# Interface edits to a nanobody designed against a bacterial sulfurtransferase

The starting design is a nanobody that lays all three CDR loops against a mostly helical patch on a sulfurtransferase from a Gammaproteobacteria bacterium. All structures and outcomes here are computed predictions, untested by experiment.

Target sequence: MALQLDKNGYLNDLEDWDEDAARQLAQLESIQLTEEHWELIELVRRYHMEFDHVPAMRPLVKWVKKIAGPGKGNSIYLHKLFPVSPARQLARISGLPKPTKCL

Starting nanobody: QVQLVESGGALVQPGGSLRLSCAASGFTVSSYIMRWYRQAPGKEREWVAGMLALTGRTSYEDSVKGRFTISRDDARNTVYLQMNSLKPEDTAVYYCNVYVTEHYWGQGTQVTVSS

Folding the sequences together gives this model.
């Protein structure tokens, strides 16, 4: 039940991620996960699986637009769901590494 | 080769029910996000319902919540859309969609809700 996090609040072992971990990480970001959040979690985890890195904001928007359409693949929609920093918050909640370049 | 084939569209009276089917081949429906869209005459195609692969969670456009249910039969590699309490505004061509390496669409199935 307790998560093992690094000093930046990211999951130490990506293989330990599950739905409960996602909820706990979202709680640390003051985010209540909705169905719309879970869709984005799945999309970013798929991006990481396919490209072996975590997308910055522009590639993330492009990826979401490509798969889920322009109504969801835009900065306004992403900030509605992840108000502080969508690429960072989504990566953390999804159990992925900290984005290396785009903070 | 990815293929999606929709079926089950019909003419039905307001308040009626229909079940649409999307038979998939060339991929496993439980491994990808599956979606239903619809396009009414003179309107752009709009998202209706989706089912996530990772969690199996379902989601719906506001106007269909509580009336439509997306589901999946993994053994038959088929996705369904159960549509209840149909209204004239639900009249549209309904499409099944998946993104594997690109978006794939079925041919669509016509649903007409009219007295």
């Amino acid at each position: 039940m307790a998560l093992q996090l690094d000093k930046n609040g990211y999951l130490n072992d990506l293989e330990d991620w599950d739905e409960d971990a996602a909820r706990q990480l979202a709680q640390l970001e003051s985010i209540q996960l909705t169905e719309e959040h879970w869709e984005l979690i799945e999309l970013v985890r798929r991006y990481h699986m396919e490209f072996d890195h975590v997308p910055a904001m522009r590639p993330l928007v492009k990826w979401v637009k490509k798969i889920a359409g322009p109504g969801k693949g835009n900065s306004i929609y992403l900030h509605k769901l992840f108000p502080v920093s969508p690429a960072r918050q989504l990566a953390r909640i999804s159990g992925l590494p900290k984005p290396t370049k785009c903070l | 080769q990815v293929q999606l084939v929709e079926s089950g569209g019909a003419l039905v009276q307001p308040g009626g029910s229909l079940r649409l089917s999307c038979a998939a081949s060339g991929f496993t429906v439980s491994s990808y996000i599956m979606r239903w869209y619809r396009q009414a005459p003179g309107k752009e195609r709009e998202w209706v319902a989706g089912m996530l692969a990772l969690t199996g969670r379902t989601s719906y456009e506001d106007s269909v919540k509580g009336r439509f249910t997306i589901s999946r039969d993994d053994a038959r590699n088929t996705v369904y859309l159960q549509m209840n309490s149909l209204k004239p505004e639900d009249t549209a061509v309904y499409y099944c969609n998946v993104y594997v390496t690109e978006h794939y669409w079925g041919q669509g199935t016509q649903v007409t809700v009219s007295s």

Numbering is sequential along each chain rather than by an antibody scheme. In CDR1, I33 rests on target E42 and L43, and R35 forms a salt bridge with target E39. CDR2 covers target W17 and W38 and hydrogen-bonds through its backbone to target E42. CDR3 meets target R46, K66 and I67. Each trial edits the best design so far, called the baseline.

## Trial 1: Y32→R + L54→A + V100→A

Predicted binding goes down sharply with these edits. In the baseline, Y32 lies against target R46, the V100 backbone bonds to it, and L54 covers target W17 and E42. The variant cannot be placed reliably, but charge repulsion from the new arginine and lost hydrophobic cover are plausible costs.

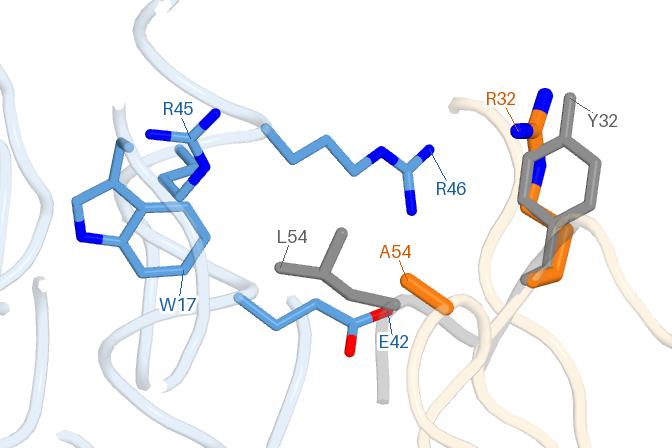
L54→A and Y32→R overlaid on the earlier pose, with old side chains gray, new ones orange, and target W17, E42 and R46 blue. Each close-up shows one of several predicted models, with close polar atoms joined by dashes; some don't hold up in repeat predictions, and the text doesn't count them.

## Trial 2: I33→M + H103→E

Modelling places this pair far below the baseline. Beforehand, I33 touches target E42 and L43, and H103 bonds to the backbone of target K66 and I67. No dependable pose remains. Glutamate cannot donate hydrogen bonds as histidine can, and flexible methionine may fit less snugly than isoleucine.

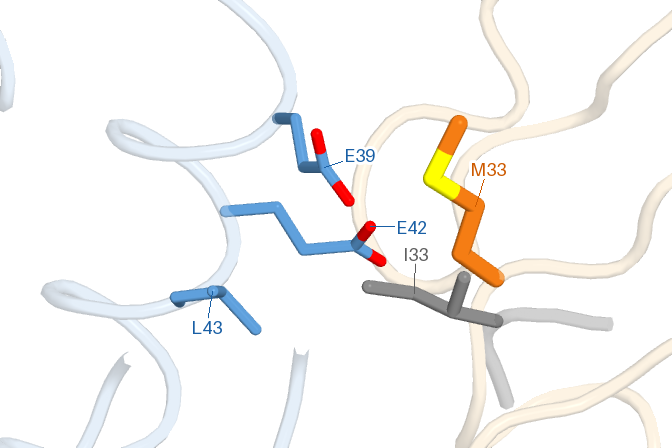
I33→M beside target E39, E42 and L43.

## Trial 3: Y32→F + R57→K + T58→R

If these edits are applied, binding is expected to go down. F32 still lies on target R46, K57 keeps the salt bridge to target E19 and the packing on target W38, and position 58 only grazes target E35 either way. These unchanged contacts do not explain the loss.

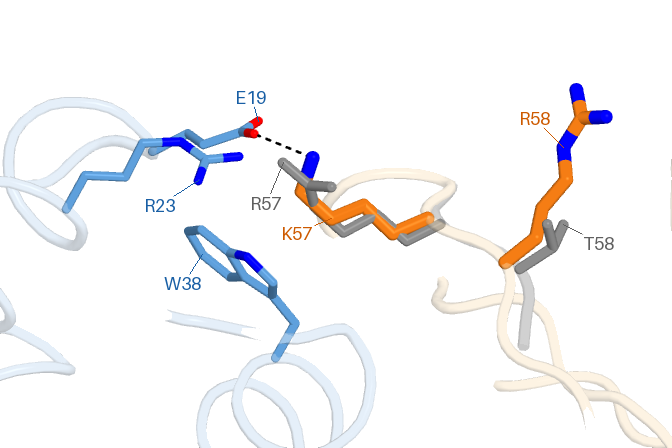
R57→K and T58→R with target E19, R23 and W38.

## Trial 4: L54→G + R57→F + Y99→F

Computed binding falls steeply, and the pose becomes uncertain. Glycine removes the side chain covering target W17, F57 cannot pair with the charge of target E19, and F99 lacks the hydroxyl that can bond to target K66. Their separate effects are unresolved.

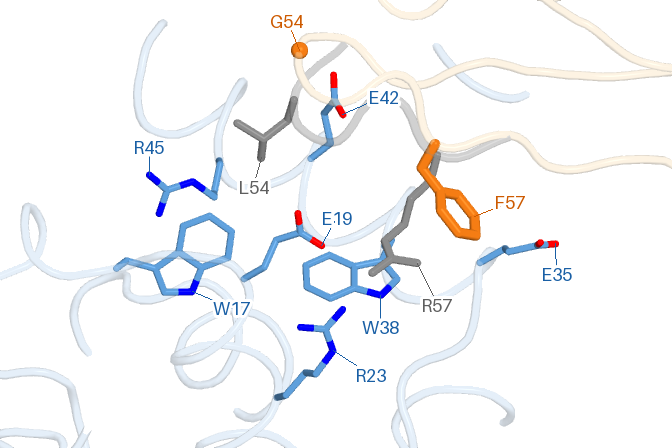
R57→F and L54→G overlaid on the earlier pose, near target W17, E19, W38 and E42.

## Trial 5: L54→Y + Y99→M

The prediction puts this variant far beneath the baseline, with no reliable placement. Tyrosine may be too bulky for the site L54 fills on target W17 and E42, while methionine gives up the ring that lies across target R46, K66 and I67.

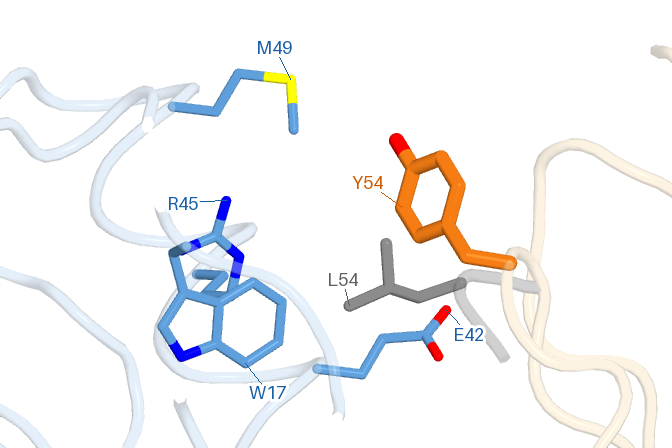
L54→Y overlaid on the earlier pose, near target W17, E42 and R45.

## Trial 6: R35→Y + Y99→F

With these edits applied, predicted binding goes up greatly, and both enter the baseline. Y35 hydrogen-bonds to target E39, replacing arginine's salt bridge and dropping its contacts with target I67. F99 loses the hydrogen bond to target K66 but keeps its packing on target R46, K66 and I67 and its backbone bond to R46.

Polar groups pay to shed water at an interface, so the lost bonds may have been worth less than they cost. Neither edit can be credited alone.

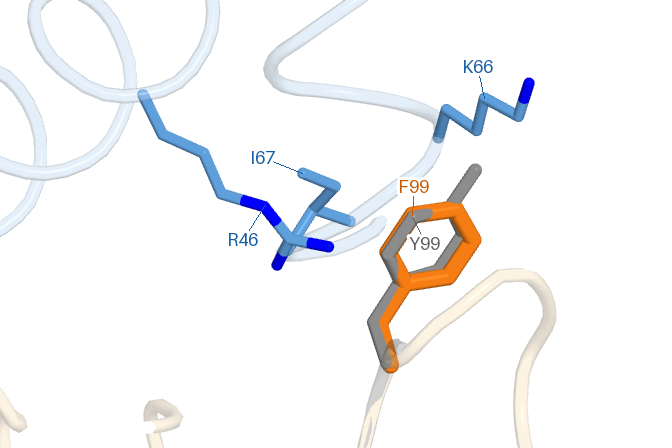
Y99→F against target R46, K66 and I67.

## Trial 7: T28→S + Y32→F + R57→Y

Predicted binding stays about the same, and the edits are not kept. Position 28 makes no lasting contact, and F32 still rests on target R46. Y57 remains on target W38 and hydrogen-bonds to target E19 and R23. Losing a salt bridge to the first may be offset by relieving repulsion from the second.

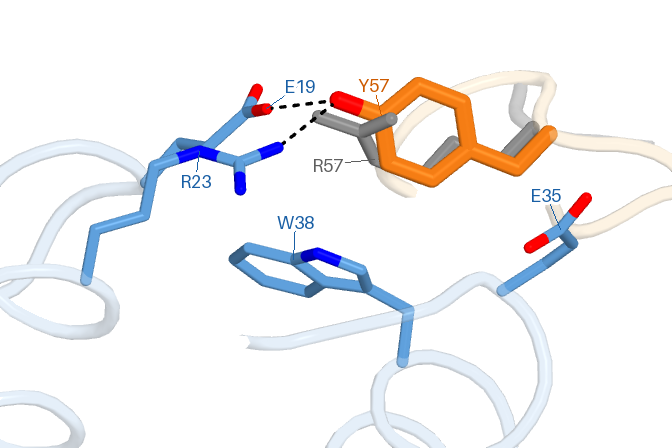
R57→Y among target E19, R23, E35 and W38.

## Trial 8: Y35→L + T55→I + F99→L

Modelling ranks this set far below the baseline and yields no trustworthy pose. L35 cannot hydrogen-bond to target E39, I55 removes a hydroxyl near target E19, and L99 offers less surface to target R46, K66 and I67. Any of these could contribute.

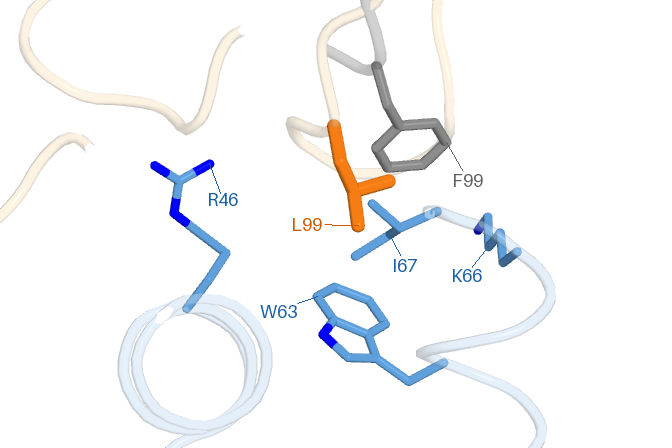
F99→L near target R46, W63, K66 and I67.

## Trial 9: Y32→F + R57→Y

If this pair is applied, binding is predicted to stay flat, so the baseline stands. F32 again keeps its contact with target R46, while Y57 trades the salt bridge for hydrogen bonds to target E19 and R23. The match with trial 7 suggests that T28→S matters little.

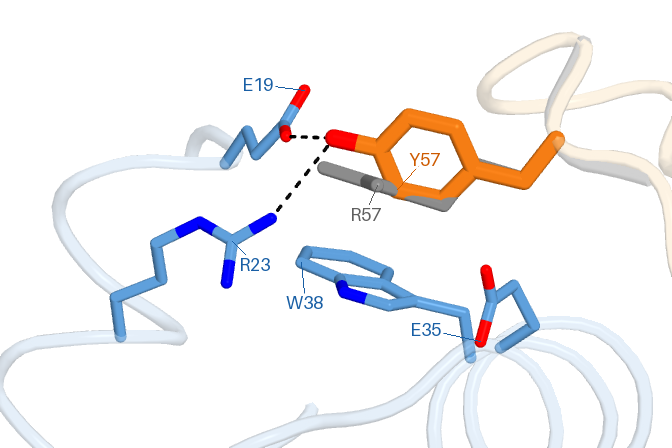
R57→Y with target E19, R23 and W38.

## Trial 10: F99→W + V100→W

Expected binding drops sharply with the two tryptophans. Both positions keep their backbone bonds to target R46, and W99 adds target W63 to the existing packing. The contacts show no clear cause, although the larger rings may strain CDR3.

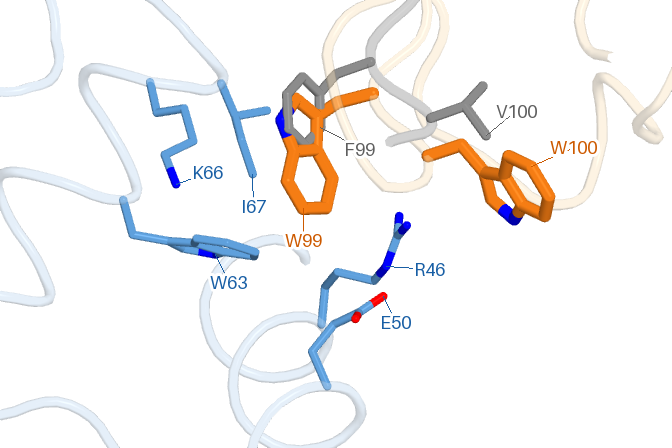
F99→W and V100→W beside target R46, W63, K66 and I67.

## Trial 11: L52→Y + L54→V + S59→I

The computed result falls far short of the baseline, and the pose is unresolved. Originally, L52 sits on target W38 and E39, L54 covers target W17 and E42, and S59 just brushes target E35. Tyrosine may crowd the first site, and valine may be too short for the second.

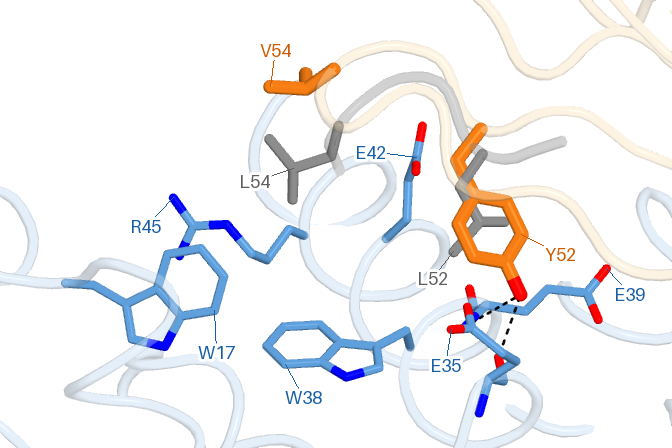
L52→Y and L54→V near target W17, W38, E39 and E42.

## Trial 12: T28→S + L54→M + R57→I

Applying these edits raises predicted binding, and all three join the baseline. S28 has no stable contact, and M54 preserves leucine's contacts with target W17 and E42. I57 gives up the salt bridge to target E19, removes a positive charge near target R23, and packs against target E35 and W38. Less repulsion or a better methionine fit could explain the gain.

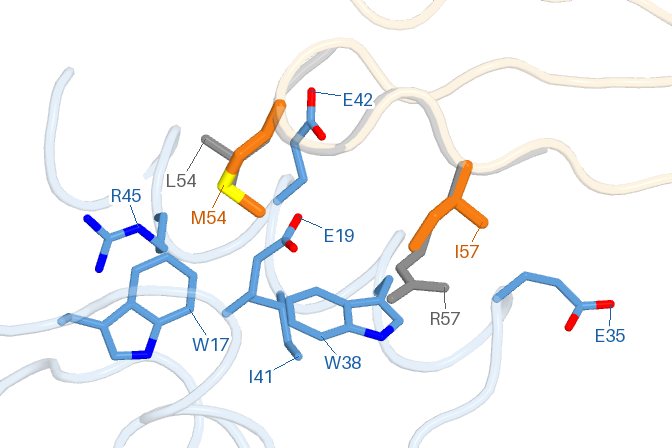
L54→M and R57→I with target W17, E35, W38 and E42.

## Trial 13: I33→R + M54→V

Modelled binding goes down steeply, leaving no credible pose. Although target E42 is acidic, arginine may be too long for the space I33 occupies between it and target L43. Valine may also fail to reach target W17 as M54 does.

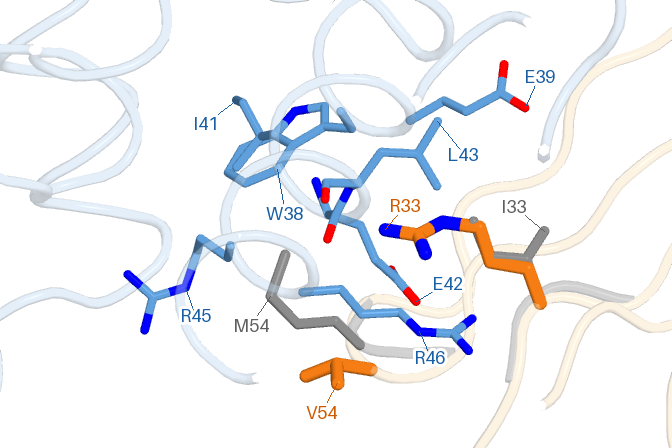
I33→R and M54→V overlaid on the earlier pose, near target E39, E42 and L43.

## Trial 14: I33→L + T55→I + I57→V

Prediction places these edits far below the baseline. L33 only skims target E42 and L43, where isoleucine packs. I55 still touches target E19 and W38, and V57 still touches target E35 and W38. The visible loss suggests that shape matters at position 33, though that edit is not isolated.

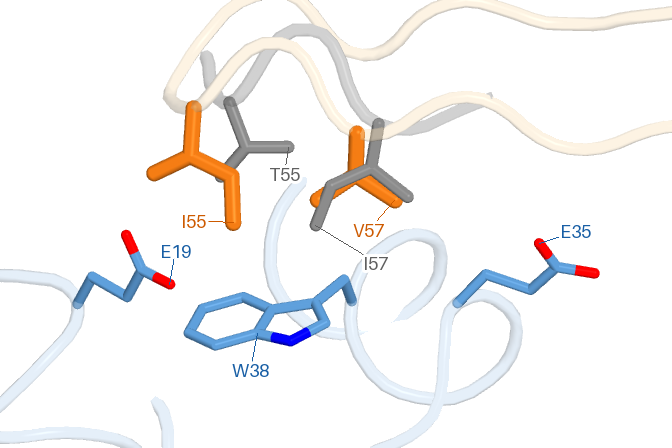
T55→I and I57→V against target E19, E35 and W38.

## Trial 15: A53→H + F99→D

If this pair is introduced, binding is expected to fall greatly. H53 keeps the backbone bond to target E42, and D99 replaces ring packing on target R46 and K66 with salt bridges. Meanwhile, Y32 leaves target R46 and I33 leaves target E42. Charge pairing may be a poor substitute for covering the nonpolar stems of these basic residues.

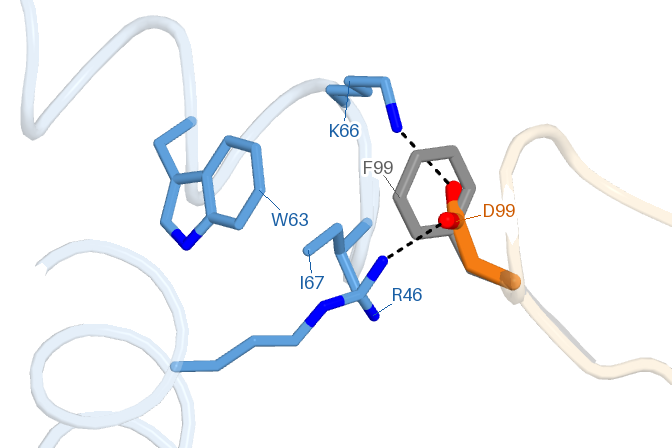
F99→D beside target R46, K66 and I67.

## Trial 16: I33→F + I57→F

Predicted binding goes down with the two phenylalanines. F33 extends its packing to target E39, and binder L52 and T55 gain contacts with target E42. F57 stays on target W38, but both it and S59 lose target E35. The rings may shift CDR2 into a less favorable position.

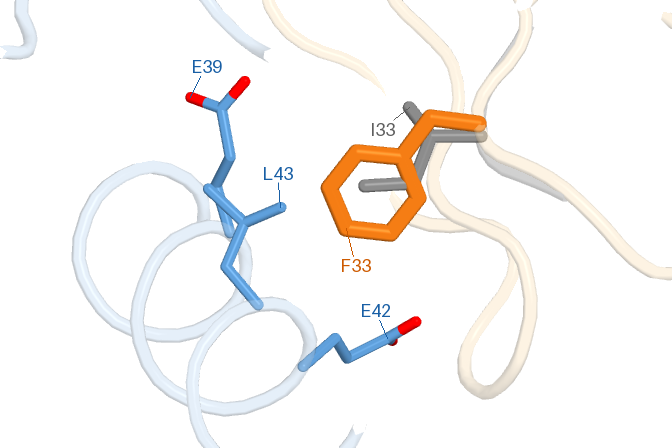
I33→F against target E39, E42 and L43.

## Trial 17: I33→T + L52→F

Modelling sets this variant far below the baseline. T33 exchanges packing on target E42 and L43 for a hydrogen bond to that glutamate. F52 retains target W38 and E39, and M54 gains target R45. Lost hydrophobic contact at 33 or extra bulk at 52 may outweigh the additions.

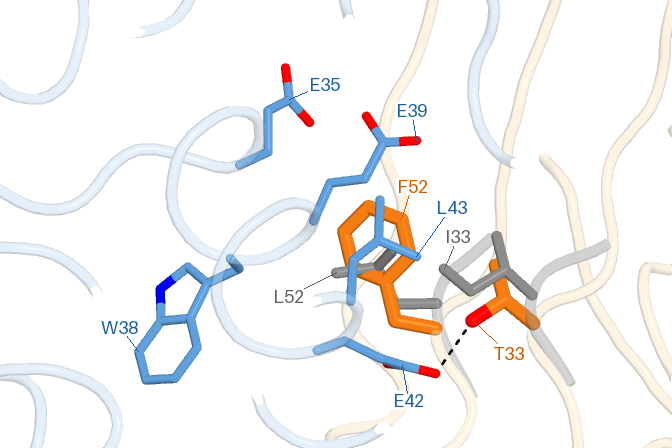
L52→F and I33→T near target W38, E39, E42 and L43.

## Trial 18: A53→Y + M54→Y + F99→W

With these aromatics in place, binding is predicted to drop heavily. Y53 gains packing on target E42, Y54 on target E19, and W99 on target W63. However, positions 99 and 100 lose their backbone bonds to target R46, which now bonds to binder S31, and I33 leaves target E42. The added bulk appears to displace existing anchors.

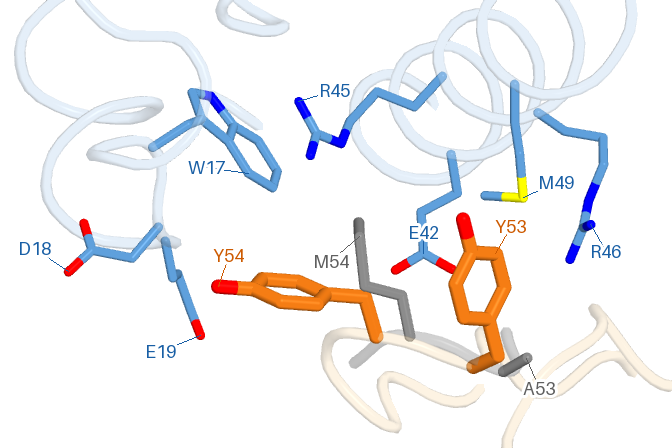
M54→Y and A53→Y among target W17, E19, E42 and R46.

## Trial 19: Y35→D + L52→Y + A53→I

Computed binding declines sharply, and the nanobody has no settled placement. D35 puts a negative charge where tyrosine bonds to target E39, probably causing repulsion. Larger residues at 52 and 53 may also disturb the packing on target W38 and the backbone bond to target E42.

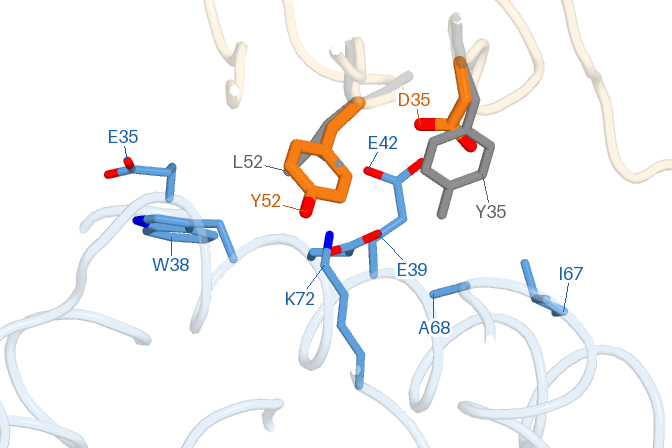
L52→Y and Y35→D overlaid on the earlier pose, near target W38, E39 and E42.

## Resulting design: T28→S + R35→Y + L54→M + R57→I + Y99→F

The best design carries the edits of trials 6 and 12 and is predicted to bind far better than the start, with a confidently modelled interface.

Final nanobody: QVQLVESGGALVQPGGSLRLSCAASGFSVSSYIMYWYRQAPGKEREWVAGMLAMTGITSYEDSVKGRFTISRDDARNTVYLQMNSLKPEDTAVYYCNVFVTEHYWGQGTQVTVSS

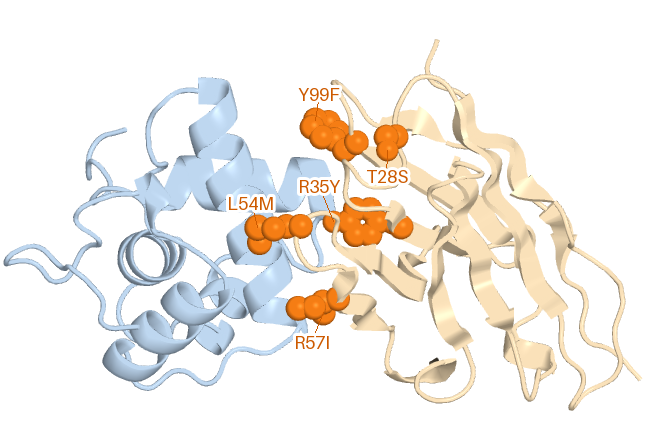
The whole final complex, with the target pale blue, the binder pale orange and side chains that differ from the start as orange spheres.

## What this target wants from a binder

Despite the site's many charges, the predictions favor fitted, mostly uncharged side chains around backbone anchors. Binder positions 53 and 54 bond to target E42, and 99 and 100 bond to target R46, while H103 holds the backbone of target K66 and I67.

The favored binder has isoleucine at 33 against target E42 and L43, a neutral hydrogen-bond donor at 35 for target E39, and phenylalanine at 99 across target R46, K66 and I67. Medium-sized hydrophobic residues at 52, 54 and 57 cover target W17 and W38, alongside small A53 and T55. Position 32 appears to accept tyrosine or phenylalanine, and 57 tolerates some variety.

Because every trial combines edits, rules for single positions remain inferences. The predictions disfavor variants that replace I33, shorten residue 54, add bulk at 52 to 54, or put tryptophan or a nonaromatic residue at 99. Extra contacts and salt bridges do not by themselves signal better predicted binding.